# Side-chain requirements of a minibinder for a Haloprofundus DUF2171 protein

The starting design was an 89-residue helical minibinder that could not be placed with confidence on its target, a DUF2171 domain-containing protein from Haloprofundus. All structures and binding outcomes described here were predicted by computation, and none came from an assay.

Target sequence, possibly a single domain of the protein: MASQLSEDDVDKPVYDDDGNEVGTVDEVTDEGFYLRFGEGVQVTWSGADEERYPIGSGSVADVTADRVTLEGDFEG

Starting binder sequence: SSERVRRVVRRLRVFFLFLAARKLRELAREFRAVLVRAGYDVPPPKSDSPPELQRYLHNILDIVERMPDAEAERVLERIRRIFRRVKAQ

Backbone model:
Amino acid sequence: MASQLSEDDVDKPVYDDDGNEVGTVDEVTDEGFYLRFGEGVQVTWSGADEERYPIGSGSVADVTADRVTLEGDFEG
Amino acid sequence: SSERVRRVVRRLRVFFLFLAARKLRELAREFRAVLVRAGYDVPPPKSDSPPELQRYLHNILDIVERMPDAEAERVLERIRRIFRRVKAQ
């Protein structure tokens, strides 16, 4: 599925499916976006980029004027 | 693996970033048990540190994605149920 995001969504807050803010949109890509982690999020990534994580468009449930919401449907 | 399996796995991987260490430990233990029962030789994680547990969980899901489609669906069903239970705690 094509990304619901555009460059206008950079800095938009990102929420999980329970309504918790987990970070912001750092950079939009053709396949999704890079999530910049929010304050207090425990980020323990063994890769080189510990400040952000790539999120594919398939993990985005909704994009509104105010937020991005991550998909919580694990049925597929 | 099927497109559905890949999509579900991708969604699960995102949530490993946000789980407390105790939940990561429980997922690692329970996911390992599912794969061992399915016949896969999966050693325990090297430590209980959050980075190691996250790497370990990603590796388990990598194994699931390499399974034959019918097996991956059955294993993923068990993994999904464990994940929802642990996430809700």

Each mutant was made from, and compared with, the best design up to that point, termed the parent. All edits were to the binder.

## 1. Q54F

Q54F replaced a helix 3 glutamine that had no assignable contacts. Applied to the starting design, it was predicted to benefit binding and was carried forward. The binder now took a defined position, with F54 against target W45 and S46. A phenyl ring probably complemented the broad tryptophan surface better than a polar amide did.

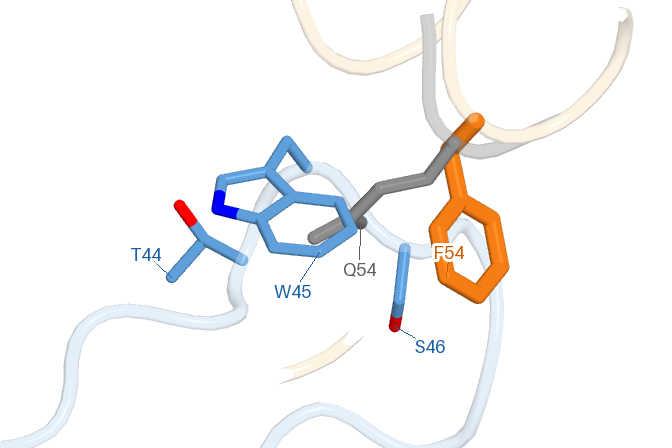
Q54F beside target T44, W45 and S46, with the old side chain gray, the new one orange and target residues blue. These views use one predicted model apiece and draw its polar contacts as dashes; only those that persist from model to model count as bonds in the text.

## 2. L19R

The binder was changed by L19R, at a loop leucine that grazed target W45. Predicted binding was impaired, and the parent was retained. The mutant had no reliable placement, which suggested that a long, charged side chain suited this loop poorly.

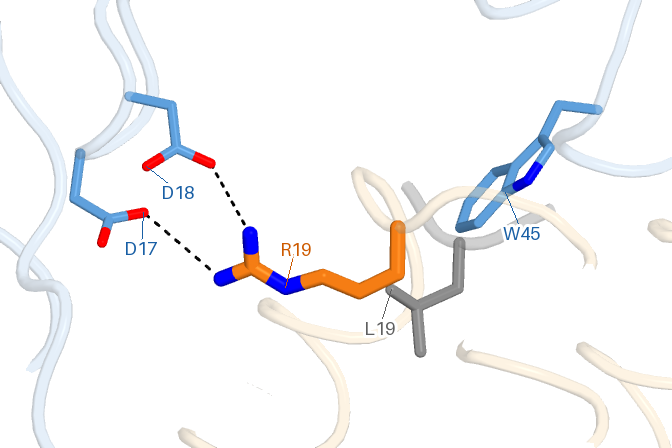
L19R with target D17, D18 and W45.

## 3. L17Y

L17Y altered a helix 1 leucine that rested against target F37 and Y53. The mutant's predicted affinity was lower than the parent's, so leucine stayed. No dependable complex emerged. Tyrosine may have been too bulky or polar for the space beside these aromatic strand residues.

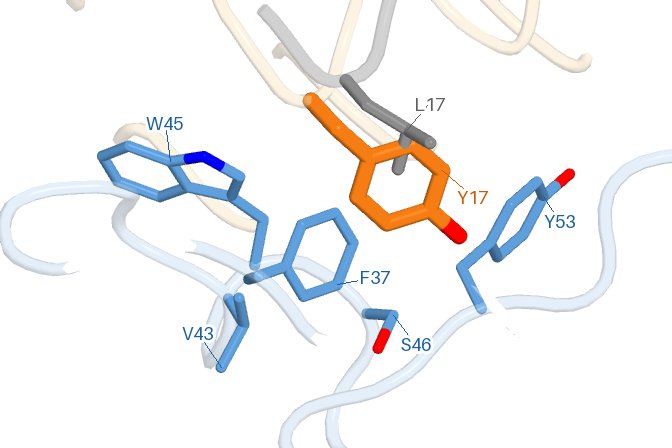
L17Y with target F37, W45 and Y53.

## 4. R11P

R11P removed a helix 1 arginine that hydrogen-bonded to the backbone of target G58 and D73 and lay against target E71 and F74. Computed binding placed the mutant far below the parent, and it was discarded. Its position on the target was unresolved. Proline cannot supply those hydrogen bonds, and it probably also distorted the helix.

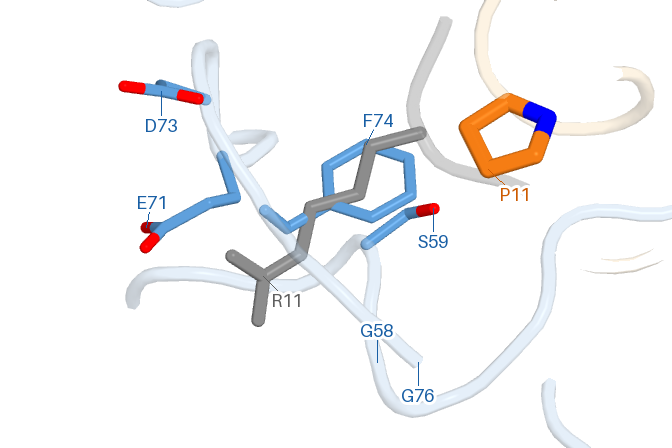
R11P with target G58, E71, D73 and F74.

## 5. R10M

R10M replaced the preceding arginine in helix 1, which only brushed target S59. The edit was predicted to be beneficial and entered the parent. M10 settled against target G56 and G58. Glycines leave their backbone accessible, and a flexible, uncharged side chain may have covered it more readily than arginine.

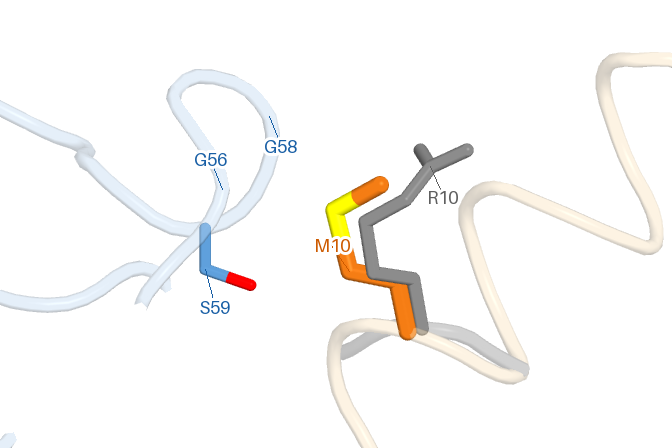
R10M with target G56, G58 and S59.

## 6. L17M

The binder was changed by L17M, again at the helix 1 leucine touching target F37 and Y53. Modelled binding weakened, and the edit was dropped. Methionine kept both partners, but binder F18 lost contact with target L35. Together with the tyrosine result, this suggested that leucine's compact, branched shape mattered beyond its hydrophobicity.

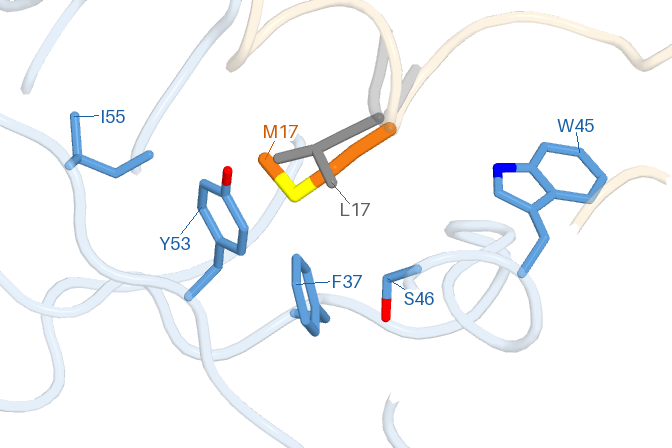
L17M with target F37, W45, Y53 and I55.

## 7. P51R

P51R replaced a helix 3 proline lying against target W45. The mutant's expected affinity was lower than the parent's, and proline was kept. R51 formed a backbone-to-backbone hydrogen bond with target W45, while binder R4 and R80 lost contacts with target E75, and binder F15 with target D17. Removing the rigid ring may have shifted the whole binder.

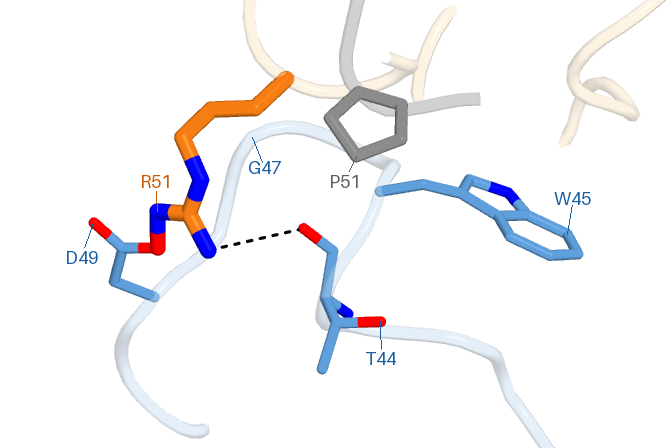
P51R with target T44, W45, G47 and D49.

## 8. V8L+P50Q

V8L+P50Q changed a helix 1 valine touching target F74 and a helix 3 proline touching target W45. Prediction placed the pair far below the parent, and neither edit was kept. No trustworthy binding mode remained. Crowding near target F74 or a loosened start to helix 3 could have been responsible, but the edits were not tested separately.

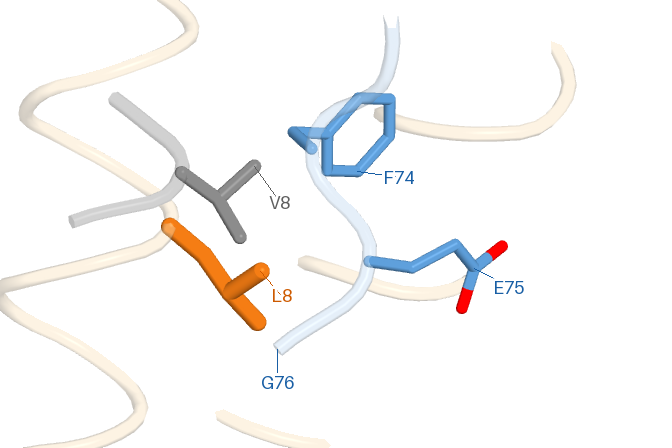
V8L with target F74, E75 and G76.

## 9. F15A+P51R

F15A+P51R shortened a helix 1 phenylalanine that contacted target D16, D17, L70, E71 and F74, and again replaced the proline beside target W45. The combination was predicted to be strongly detrimental and was set aside. The mutant could not be positioned reliably. Because P51R alone had cost less on the same parent, loss of the aromatic ring probably added to the damage.

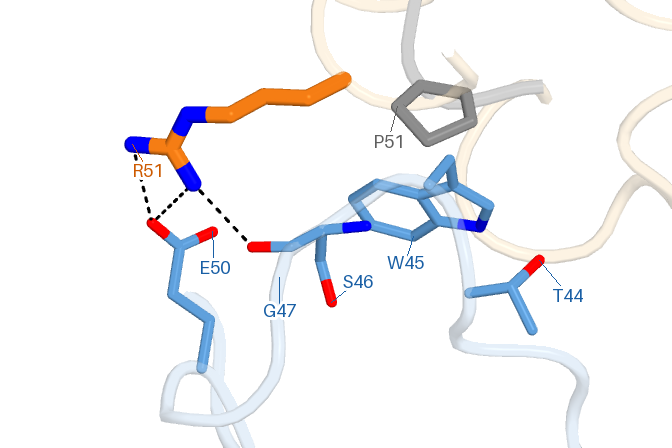
P51R with target T44, W45, S46 and E50.

## 10. L24K

The binder was changed by L24K, at a helix 2 leucine with no persistent target contact. A large predicted impairment followed, and the parent stood. The mutant lacked a defined placement, and direct contacts did not explain why. The leucine may have supported the binder's own fold in a way that a charged lysine could not.

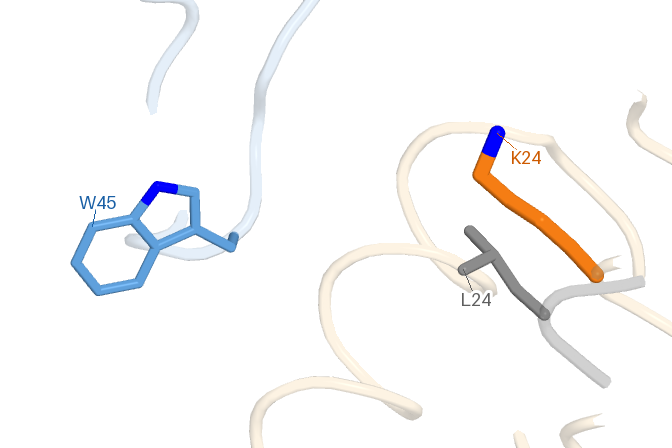
L24K with target W45.

## 11. K87R

K87R exchanged a helix 4 lysine that formed salt bridges with target D17 and D18. Predicted affinity was higher, and this mutant became the parent. Arginine preserved those bridges and also reached target D16. Its broad guanidinium group seemed able, in this background, to span more of the acidic patch.

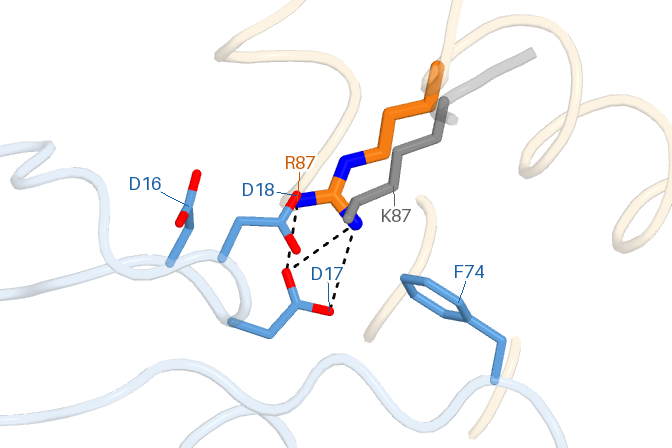
K87R with target D16, D17, D18 and F74.

## 12. M10E+F83A

M10E+F83A changed the helix 1 methionine, then touching target G58, and a helix 4 phenylalanine lying against target F74. Computed binding placed the mutant above the parent, and both edits were carried forward.

E10 lay against target G56 and S59, hydrogen-bonding to the glycine backbone and the serine, while A83 still touched target F74. Binder R7 and R11 gained contact with target G76, and R11 traded its hydrogen bond to the backbone of target D73 for a salt bridge. Binder F15 left target D16 and D17. The gain could have come from the new polar bonds, from reduced bulk near the target's C-terminal loop, or from both.

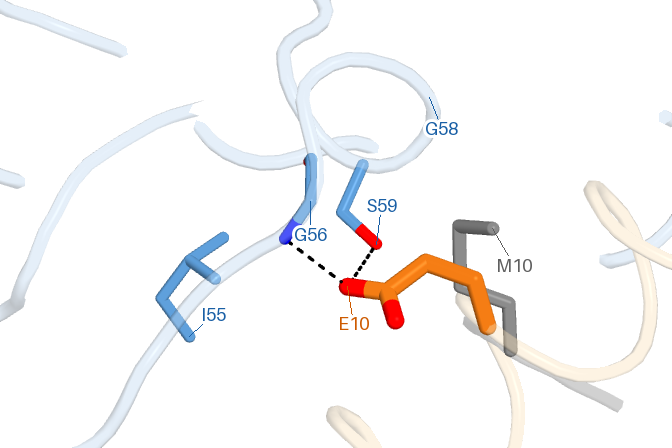
M10E with target I55, G56, G58 and S59.

## 13. F18L+A21G

F18L+A21G altered a helix 1 phenylalanine set against target V22, F37 and V41, and a helix 2 alanine that skimmed target T44. The pair was predicted to be highly detrimental and was rejected.

L18 no longer reached target V41, while G21 remained marginal at target T44. Binder P50 lost target T44, and binder R87 lost its bridges to target D17 and D18, although R87 gained target F74 and binder R80 bonded to the backbone of target E75. Poorer hydrophobic filling and a glycine-loosened helix were both plausible causes.

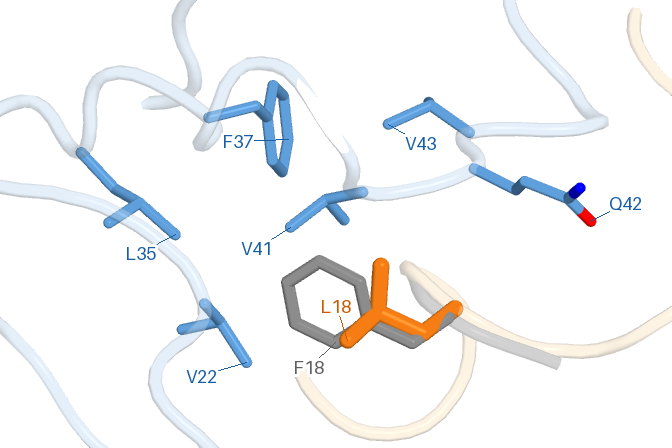
F18L with target V22, L35, F37 and V41.

## 14. E10S+A83T

The binder was changed by E10S+A83T, at the helix 1 glutamate bonded to target G56 and S59 and the helix 4 alanine beside target F74. Predicted binding fell sharply, and the parent was retained. S10 scarcely reached target S59. T83 still met target F74, but binder R84 no longer did, and binder R11 reverted from a salt bridge to a backbone hydrogen bond at target D73. Serine may have been too short, or branched threonine awkward in the helix; their effects were not separated.

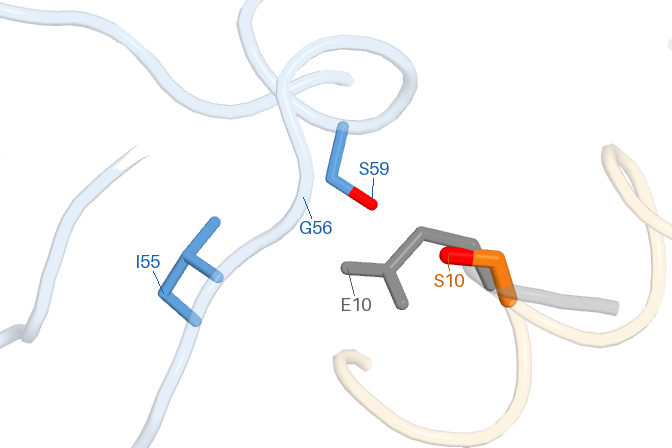
E10S with target I55, G56 and S59.

## 15. R84V

R84V replaced a helix 4 arginine that leaned on target F74 and formed a salt bridge with target E75. The mutant's modelled affinity was lower than the parent's, so arginine stayed. Valine kept the aromatic contact but not the bridge. Binder R80 also lost its bond to the backbone of target F74, and binder R87 its bridge to target D18. Positive charge here probably helped hold helix 4 against the acidic loop.

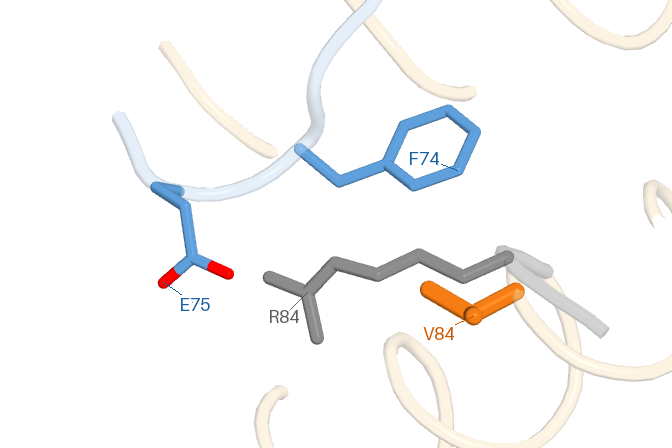
R84V with target F74 and E75.

## 16. R87K

R87K restored lysine in helix 4, where arginine now bridged to target D17 and D18 and bonded to the backbone of target G72. Prediction placed the mutant above the parent, and it was adopted. K87 bridged to target D17 and lay against target F74. These contacts did not clearly explain the gain. M10E+F83A had entered since the opposite exchange was favored, so the preference may have depended on the surrounding sequence.

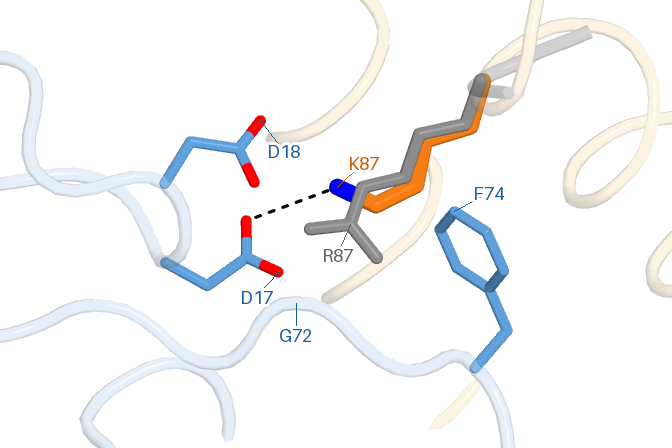
R87K with target D17, D18, G72 and F74.

## 17. L19F

L19F enlarged the loop leucine, whose backbone now hydrogen-bonded to target T44. The edit was predicted to be very detrimental to binding and was not kept. F19 made no consistent target contact, and packing was lost between binder E10 and target G56 and between binder K87 and target F74. Since arginine had also fared poorly here, larger side chains may have disturbed the loop's conformation.

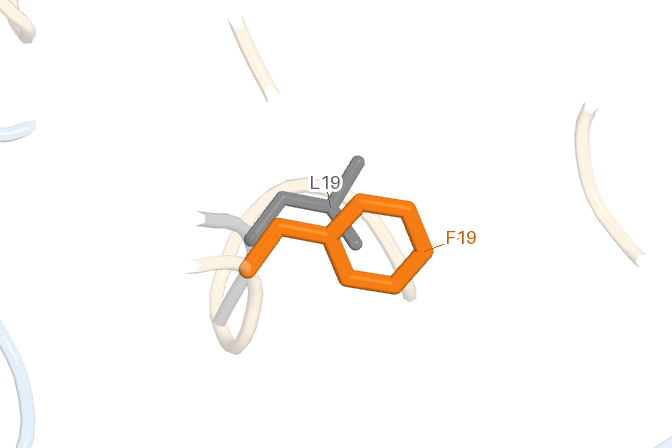
L19F, with no target residue near enough to be drawn.

## 18. R7T+R11Y

The binder was changed by R7T+R11Y in helix 1. Both arginines touched target G76, and R11 also bonded to the backbone of target G58 and bridged to target E71 and D73. Predicted binding was greatly impaired, and the parent stood.

T7 met target F74 and Y11 lay against target G72 and D73, without the former polar bonds. Binder L17 and L19 lost their backbone hydrogen bonds to target W45 and T44, respectively. Binder P50 moved from target T44 to W45, which binder L24 also touched. Loss of R11 was a plausible cause, consistent with R11P, but R7T may have contributed.

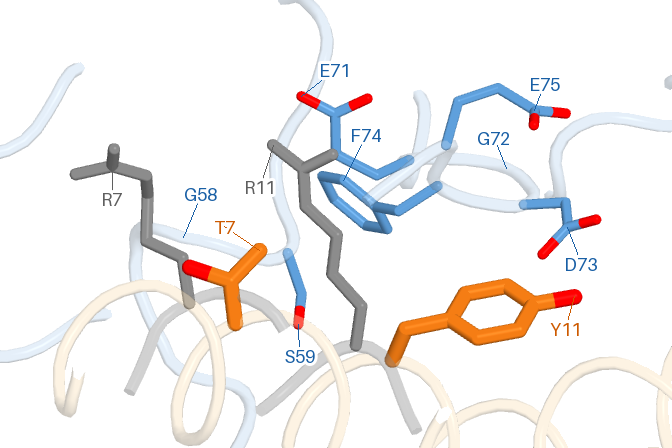
R7T+R11Y with target G58, E71, G72, D73 and F74.

## The preferred design and its interface

Mutant 16 was the best overall. It differed from the start by R10E+Q54F+F83A, was predicted to bind far better, and had a confidently modelled interface.

Final binder sequence: SSERVRRVVERLRVFFLFLAARKLRELAREFRAVLVRAGYDVPPPKSDSPPELFRYLHNILDIVERMPDAEAERVLERIRRIARRVKAQ

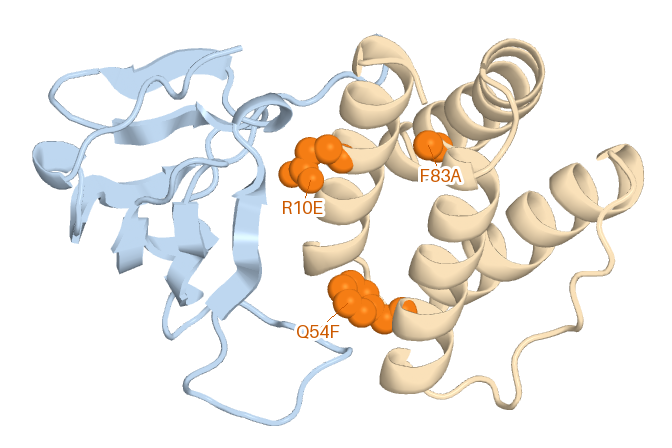
The final complex, with the target pale blue, the binder pale orange and side chains that differ from the start as orange spheres.

The predictions favored hydrophobic side chains against the target's strands and W45 loop. Binder L17 met target W45 and Y53, binder F18 covered target V22, F37 and V41, and binder P51 and an aromatic residue at position 54 rested on target W45.

The target's C-terminal loop favored nonpolar packing bordered by positive charge. Binder V8, L12, F15 and A83 surrounded target F74, while binder R11 paired with target E71 and D73, and binder R80 and R84 with target E75. A basic residue at binder position 87 engaged target D17, with lysine preferred in the final background. Glutamate at binder position 10, bonded to target G56 and S59, was favored jointly with alanine at 83.

In the binder, the predictions argued against tyrosine or methionine at 17, larger residues at 19, proline at 11, arginine at 51, valine at 84 and, less directly, loss of the ring at 15. They also disfavored lysine at 24, even though the leucine there had no lasting contact with the target.